The target was the C-terminal domain-containing protein of the type II mannose-6-phosphate isomerase family from Candidatus Curtissbacteria, possibly just one domain of it. The site was a face of beta strands and the loops around it, including the N-terminal tail.

Target sequence: MSGFDTTPFTPLEVRKPWGKEIHLTPQGLPYMFKILYIDASKRISLQYHDQKKESWLLKSGRAKLIWQKEKGGKLVETVLEEGKVYTCEVGQQHRLQGITDCEIWEVSTPEIGTTIRVQDDWERKDETPDQRKLRDQGKLTFDN

The starting binder, a helical miniprotein of 77 residues: MSAFERALKKFNPEQKEQFREALEDDESLIRFLMSPGFMAAFADANGNFTEESRENLMEGALQLAQYYYNYQKRRRQ

Predicted structure:
Amino acid sequence: MSGFDTTPFTPLEVRKPWGKEIHLTPQGLPYMFKILYIDASKRISLQYHDQKKESWLLKSGRAKLIWQKEKGGKLVETVLEEGKVYTCEVGQQHRLQGITDCEIWEVSTPEIGTTIRVQDDWERKDETPDQRKLRDQGKLTFDN
Amino acid sequence: MSAFERALKKFNPEQKEQFREALEDDESLIRFLMSPGFMAAFADANGNFTEESRENLMEGALQLAQYYYNYQKRRRQ
């Protein structure tokens, strides 16, 4: 008996103003896997991360990515193609936006560091230390 | 050689069968990607996760997800 250990992990749903995230990997693992459900016409904050690298695969629906093509450069818009992967580096400003309701698979390095919001449709404040503590414990079910 | 191809070469026959079964549908693939065994295939020689091995795992997971998407698309043509 030398197959992979496939013991199930219970996903955590985190609701957002623009839709929801399903966190498929628990905290403390060497990577994060999330499914993003972005409602039609809604968009995530324009943001960057000081320590986290992220990649996205458009699984279904229509979406676009607003992001810096070069570090420190101007924002450009890319309409995502289903099945293609788009990678955002540490420090690179980015924003996903649903054209229709869409499902995006996100893989990232561990959930460490800070997310800095540059623009936000809901004028949300940055994550507080208390909110971060709850998120690290897998207990944050609604996040700004 | 990609991180995905390197991981695939390390799979024993039973693990290759589990990988094949994971391609059946989204839920099966997600369960496989979430598995501790899949992640362990990307650890360094000492069984640890460094910055490099974490990036390899991230790339491997993405390559597998993309492979799966294309595999499912081909099955439906």

All structures and binding effects here were computed, and none was measured. Each design was made from the best one so far, which I call the baseline. Substitutions are always in the binder, and the residues they touch are the target's.

The first design changed phenylalanine 11 to leucine, in a loop where the ring lay against the target's Phe4. Predicted association was strongly disfavored relative to the baseline, and no reliable binding mode emerged. Leucine may be too small to replace that ring-to-ring contact.

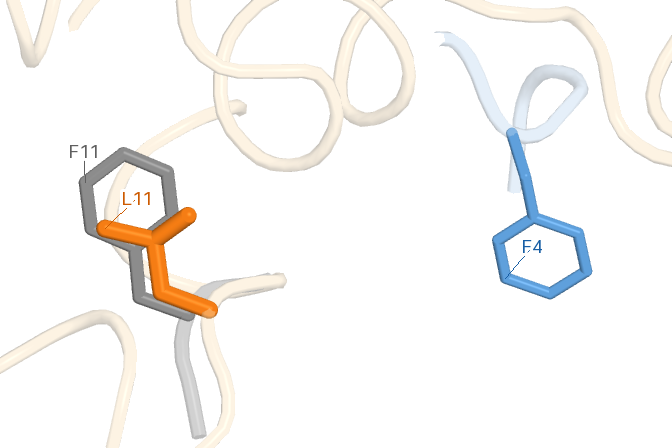
Phenylalanine 11 to leucine beside Phe4, with the old side chain gray, the new one orange and target residues blue, as in all the close-ups. Dashes in these pictures mark polar contacts in a single prediction; the text counts only contacts that most of the models share.

Next came proline 36 to glycine with alanine 61 to isoleucine. The proline, in helix 4, touched Asp5, and the alanine, in helix 5, touched Tyr31. By prediction, this variant should bind far less tightly than the baseline. Its placement was uncertain. Glycine could loosen the helix and isoleucine could crowd Tyr31, but the effects were not separated.

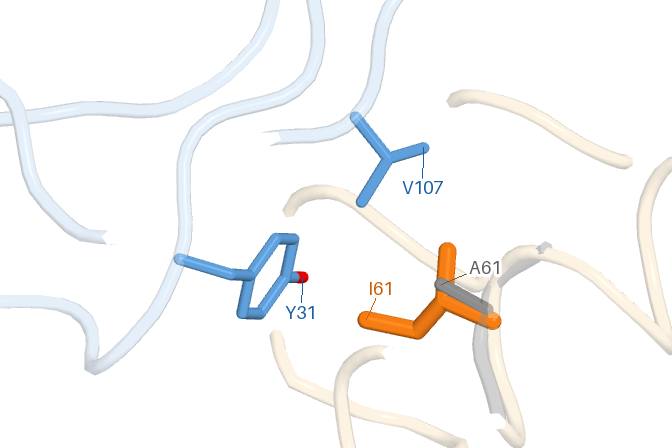
Alanine 61 to isoleucine, with the target's Tyr31 and Val107.

Leucine 57 to histidine was paired with alanine 61 to valine. Both original residues rested on Tyr31, and the leucine also met Pro30. The computed strength of binding shrank sharply, leaving no dependable structure of the complex. A polar ring may suit this greasy patch poorly, or position 61 may lack room for a branched side chain.

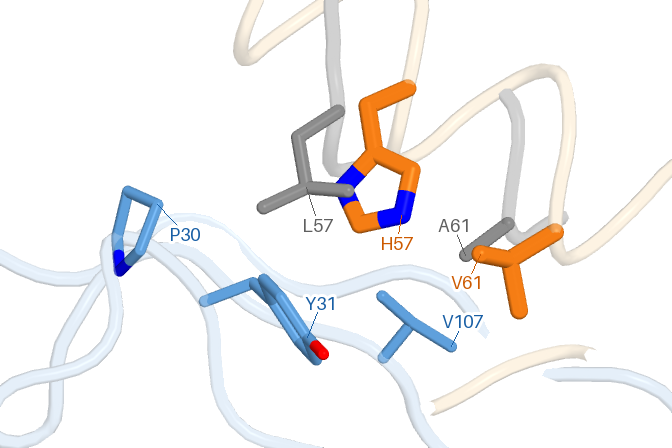
Leucine 57 to histidine and alanine 61 to valine, with the target's Pro30, Tyr31 and Val107.

Leucine 33 to phenylalanine altered a helix 3 residue that touched the target's Phe33 and hydrogen-bonded through its backbone to Tyr31. My guess from the prediction was that it greatly weakened binding. Both interactions survived, and the binder's Glu59 gained a salt bridge to Lys53, so the contacts did not explain the loss.

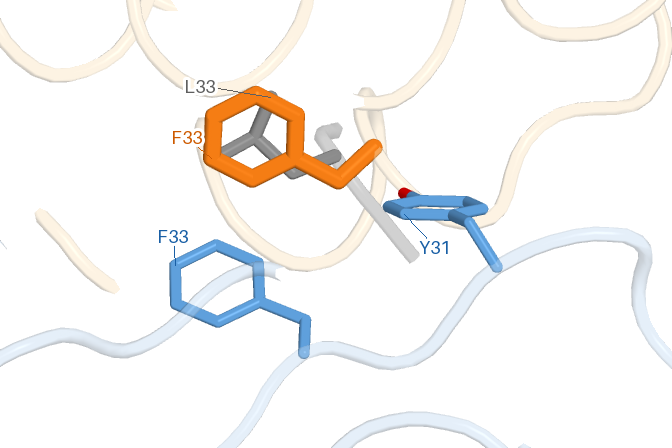
Leucine 33 to phenylalanine, with the target's Tyr31 and Phe33.

Glutamine 66 to glutamate replaced a helix 5 amide that lay on Val85 and hydrogen-bonded to the backbone of Gly83. The variant lost predicted affinity. Glutamate still reached Val85, but the hydrogen bond was gone, probably because a carboxylate cannot donate one to a backbone carbonyl.

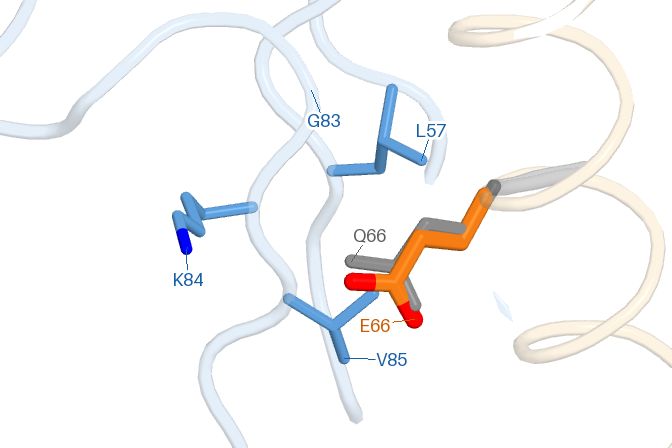
Glutamine 66 to glutamate, with the target's Leu57, Gly83, Lys84 and Val85.

The same contacts were at stake in glutamine 66 to phenylalanine. With the ring in place, the target was predicted to be engaged far worse than by the baseline. The binder found no convincing position. Phenylalanine also lacks a side-chain donor, and its bulk may have added to the cost.

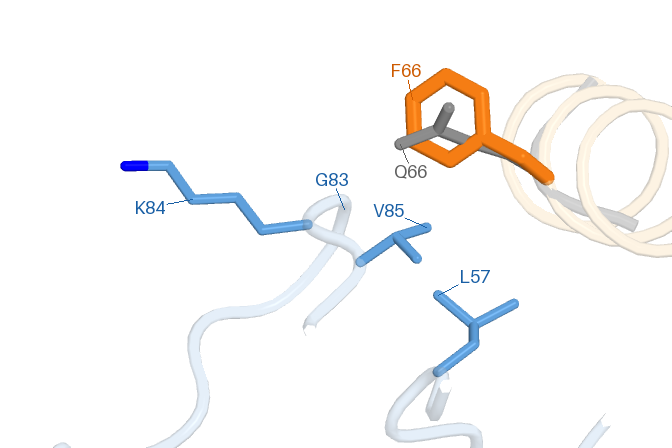
Glutamine 66 to phenylalanine, with the target's Leu57, Gly83, Lys84 and Val85.

Another design combined arginine 31 to lysine with methionine 39 to tryptophan. The arginine had no lasting contact, while the methionine, in helix 4, lay across Leu29, Pro30 and Tyr31. Modelled association was heavily disfavored against the baseline. Lysine made no stable contact either, tryptophan kept the methionine's partners, and the binder's Ala61 picked up Val107. Nothing in those contacts accounted for the drop.

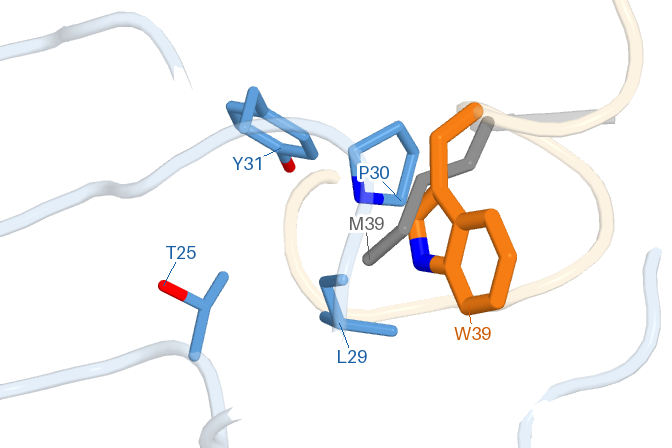
Methionine 39 to tryptophan, with the target's Thr25, Leu29, Pro30 and Tyr31.

Methionine 58 to glutamate changed a helix 5 side chain nestled among Lys53, Glu54, Ser55, Val107 and Ser108. The variant was expected to bind much less tightly than the baseline, and it could not be placed with confidence. Burying a charge is costly, and doing so near the target's Glu54 was probably worse still.

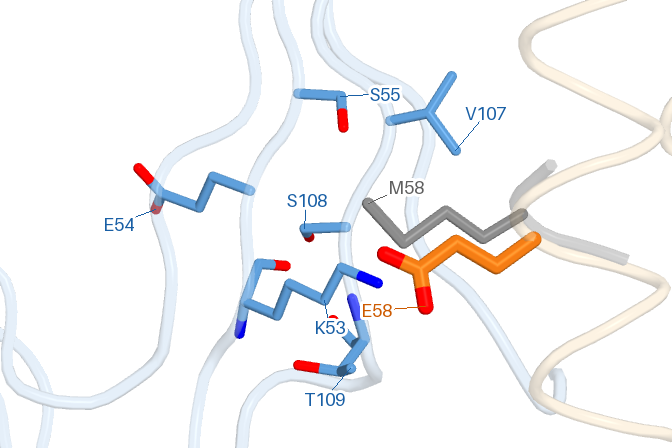
Methionine 58 to glutamate, with the target's Lys53, Glu54, Ser55, Val107, Ser108 and Thr109.

Methionine 39 to tryptophan then appeared with glutamate 14 to tyrosine, at a helix 2 position that only grazed Met1, Ser2 and Gly3. Predicted binding strength fell. Tyrosine found no steady partner, and tryptophan again covered Leu29, Pro30 and Tyr31. Elsewhere, the binder's Tyr69 gained Lys59, its Met58 lost Ser55, and its Asp26 left Trp105 and the like-charged Glu103. The indole may have shifted the binder, though it was never tested alone.

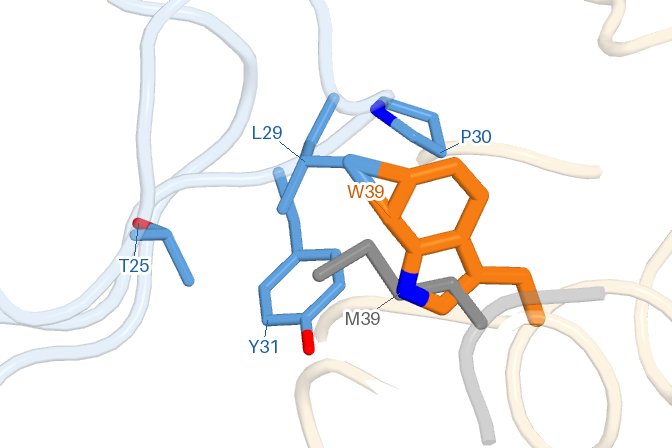
Methionine 39 to tryptophan, shown against the target's Thr25, Leu29, Pro30 and Tyr31.

Methionine 39 to leucine probed the same patch with a single substitution. Going by the model, I would say it weakened binding. Leucine held Tyr31 but lost Leu29 and Pro30, although the binder's Tyr69 again reached Lys59. Together with the tryptophan designs, this suggested that the patch suits a long, slender, flexible side chain.

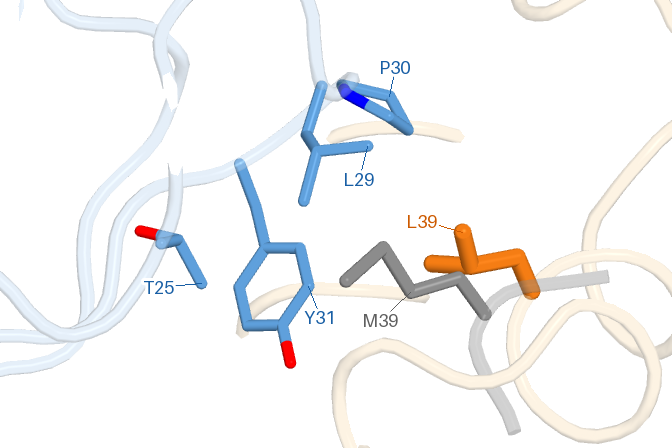
Methionine 39 to leucine, with the target's Thr25, Leu29, Pro30 and Tyr31.

In helix 3, arginine 31 to tyrosine came with phenylalanine 32 to valine. The arginine had no regular partner, and the phenylalanine leaned on Phe4. This binder lost a great deal of computed affinity. Tyrosine reached Pro8, but valine made no lasting contact. Uncovering Phe4 was a plausible cause, consistent with the result at position 11, though the tyrosine may have contributed.

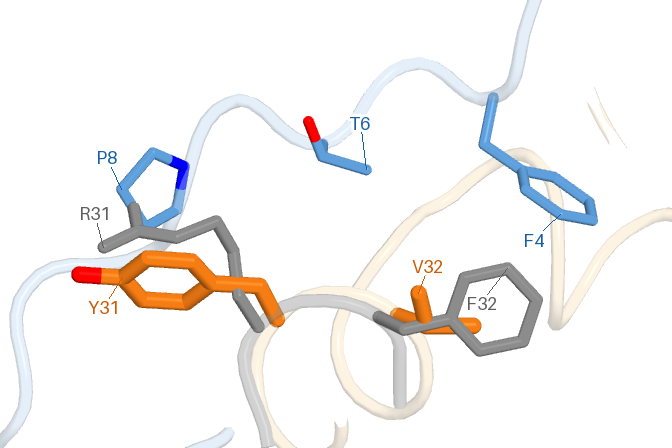
Arginine 31 to tyrosine and phenylalanine 32 to valine, with the target's Phe4, Thr6 and Pro8.

Tyrosine 69 to serine replaced a helix 5 ring that lay against Glu82 and Gly83 and hydrogen-bonded to Glu82. In the model, the target was engaged much more poorly than by the baseline. Serine merely brushed the area, and the binder's Ala61 lost Tyr31, while its Arg76 gained a salt bridge to Glu82. Serine kept a hydroxyl but apparently lacked the reach and surface of the ring.

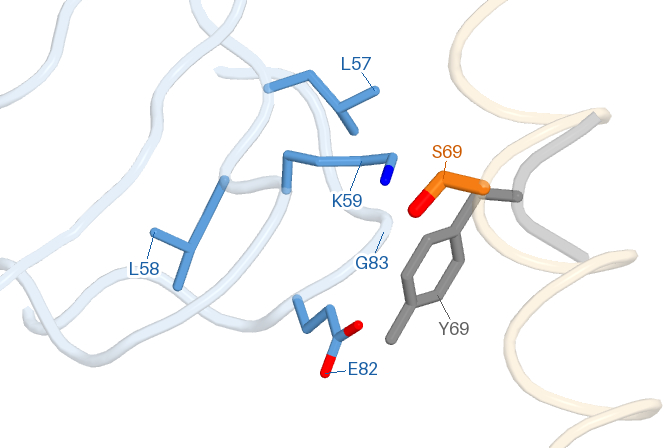
Tyrosine 69 to serine, with the target's Leu57, Leu58, Lys59, Glu82 and Gly83.

Arginine 54 to glutamine involved a helix 5 residue touching Pro30 and Pro110. Predicted association was favored over the baseline, and this design became the new baseline. Glutamine retained only Pro110, so added contact was not the explanation. Perhaps a smaller, neutral side chain was easier to accommodate beside prolines, which offer no compensating charge.

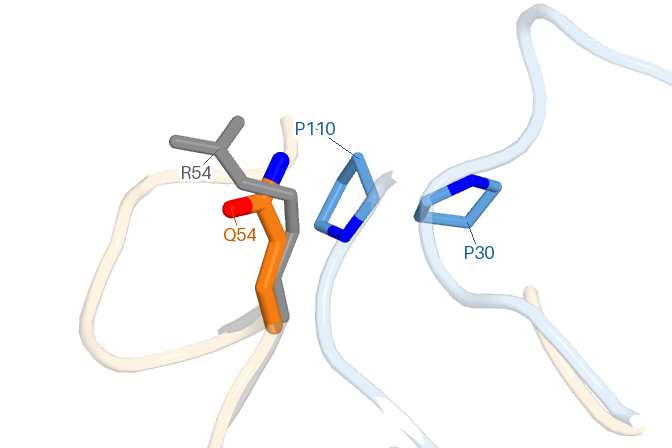
Arginine 54 to glutamine, with the target's Pro30 and Pro110.

Leucine 62 to methionine changed a helix 5 residue sitting on Ser55, Val85 and Val107. The computation said it should bind more tightly than the baseline, so it too was carried forward. Methionine kept those partners and added Trp56 and Leu57, while the binder's Glu55 packed against Lys53, its Glu59 formed a salt bridge with that lysine, and its Gln66 gained contact with Val85. The longer, unbranched chain probably fitted the sheet more closely.

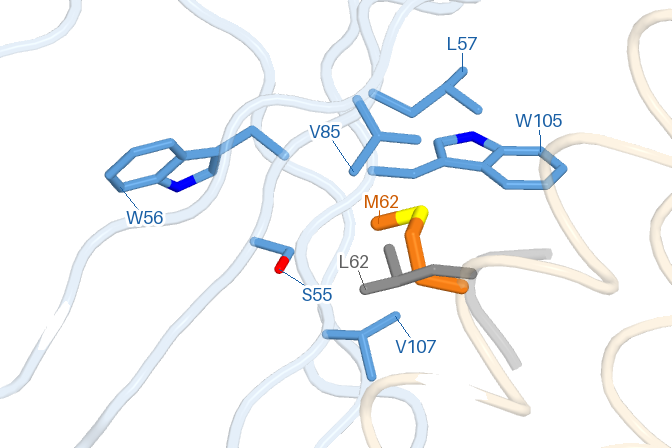
Leucine 62 to methionine, with the target's Ser55, Trp56, Leu57, Val85, Trp105 and Val107.

Tyrosine 69 to lysine was next, the ring now touching Lys59 as well as Gly83 and its hydrogen-bond partner Glu82. Modelled binding strength declined. Lysine formed a salt bridge with Glu82 and a hydrogen bond to the backbone of Lys59, but lost Gly83. The binder's Ile30 gained Phe33 and Trp105, and its Gln66 lost Leu57. As with serine, polar chemistry seemed a poor substitute for the ring's packing.

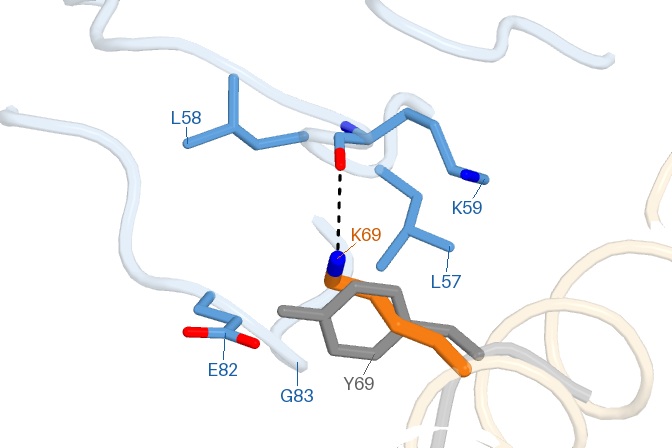
Tyrosine 69 to lysine, with the target's Leu57, Leu58, Lys59, Glu82 and Gly83.

Glutamate 14 to methionine was combined with phenylalanine 49 to methionine. In this baseline the glutamate touched Ser2 and hydrogen-bonded to the backbone of Gly3, and the phenylalanine, in a loop, met Pro30. My reading of the prediction was that binding stayed about the same, and the baseline was kept. Met14 had no steady partner, Met49 still touched Pro30, and the binder's Asp26 moved away from Glu103. Both positions may be tolerant, unless opposing effects cancelled.

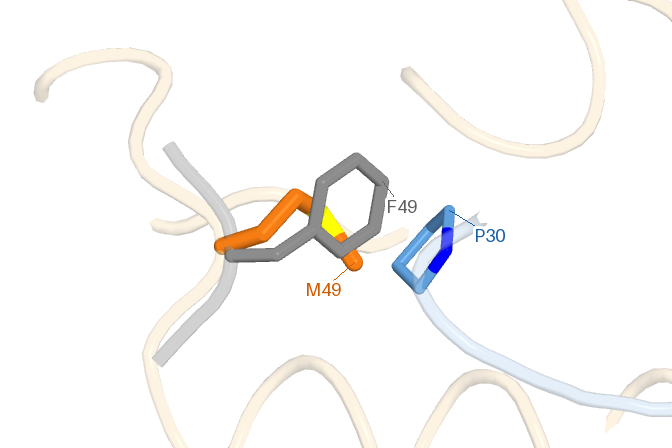
Phenylalanine 49 to methionine, with the target's Pro30.

Methionine 62 to proline and alanine 65 to valine altered the stretch of helix 5 lying on the sheet, where the methionine spanned Ser55 to Leu57, Val85 and Val107, and the alanine met Trp105. The variant suffered a large loss of predicted affinity, and no trustworthy arrangement was found. Proline likely disrupted the helix, and valine may have crowded Trp105.

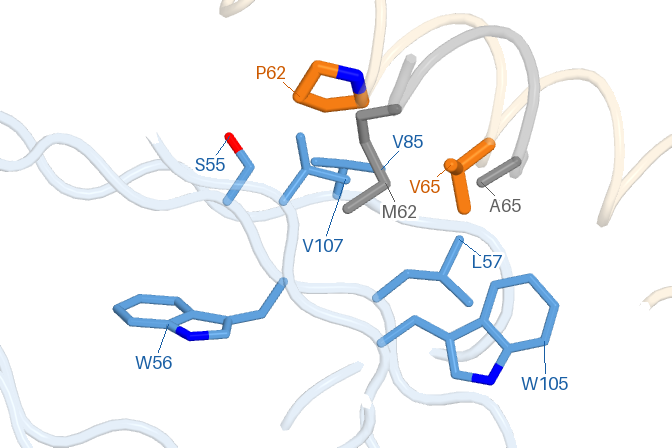
Methionine 62 to proline and alanine 65 to valine, with the target's Ser55, Trp56, Leu57, Val85, Trp105 and Val107.

Proline 36 to glycine was then paired with glutamate 55 to proline. The original proline now only skimmed Asp5, while the glutamate, in helix 5, formed a salt bridge with Lys53. The target was expected to be engaged less well than by the baseline. Glycine also skimmed Asp5, but Pro55 made no lasting contact, and the binder's Glu59 lost its bridge to Lys53 too. Losing those charge pairs or disturbing either helix could explain the result.

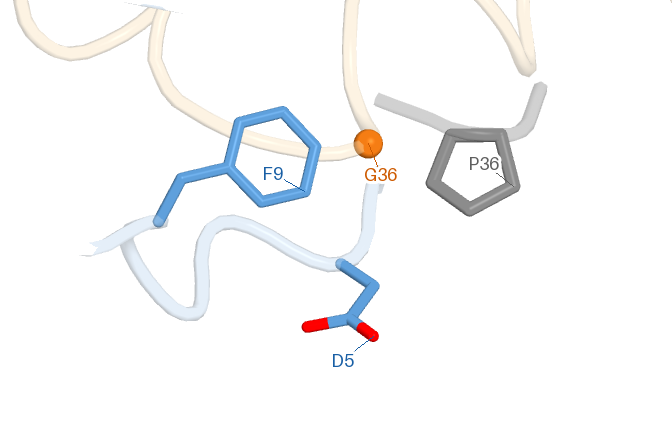
Proline 36 to glycine, with the target's Asp5 and Phe9.

Leucine 33 to tyrosine came with proline 36 to glutamate. The leucine touched the target's Phe33 and made its backbone hydrogen bond to Tyr31, and the proline was just within reach of Asp5. Computed association was favored over the baseline, and both substitutions were kept. Tyrosine preserved the leucine's interactions and also packed against Tyr31, while glutamate met Met1. The binder's Met34 gained Thr6 and Leu29, and its Phe38 gained Tyr31; its Asp26 moved away from Glu103, and its Glu59 lost the Lys53 bridge. Since phenylalanine alone at position 33 had fared badly, a ring by itself was an unlikely explanation. The hydroxyl, the glutamate or the changed baseline could each have mattered.

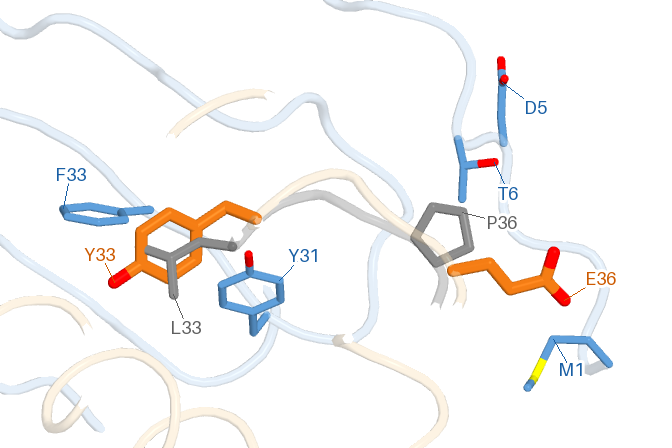
Leucine 33 to tyrosine and proline 36 to glutamate, with the target's Met1, Asp5, Thr6, Tyr31 and Phe33.

That design was the best overall, with a confidently modelled interface and far better predicted binding than the start. It carried leucine 33 to tyrosine, proline 36 to glutamate, arginine 54 to glutamine and leucine 62 to methionine.

Final sequence: MSAFERALKKFNPEQKEQFREALEDDESLIRFYMSEGFMAAFADANGNFTEESQENLMEGAMQLAQYYYNYQKRRRQ

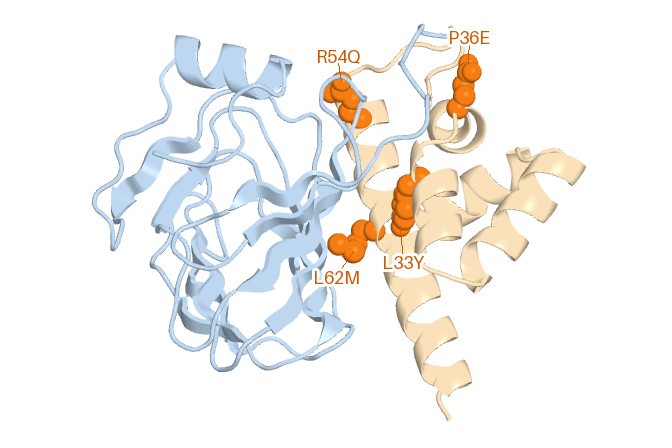
The whole final complex, with the target pale blue, the binder pale orange and the side chains that differ from the start as orange spheres.

For this target, the predictions favored an intact helix 5 laid across the sheet, with methionines at binder positions 58 and 62 covering the area around the target's Val107. They favored neutral glutamine at 54, a hydrogen-bond donor such as glutamine at 66 for the target's Gly83 backbone, and tyrosine at 69 beside its Glu82. The target's Leu29, Pro30 and Tyr31 were best served by the binder's Met39. Less certainly, because the changes came in pairs, the predictions supported Tyr33 with Glu36, Leu57, Glu55 facing the target's Lys53, and small alanines at 61 and 65.

They argued against trimming the binder's Phe11 or, more tentatively, Phe32, both of which began against the target's Phe4. They also disfavored a charge at 58, glutamate or phenylalanine at 66, losing the ring at 69, and designs that put proline into helix 5.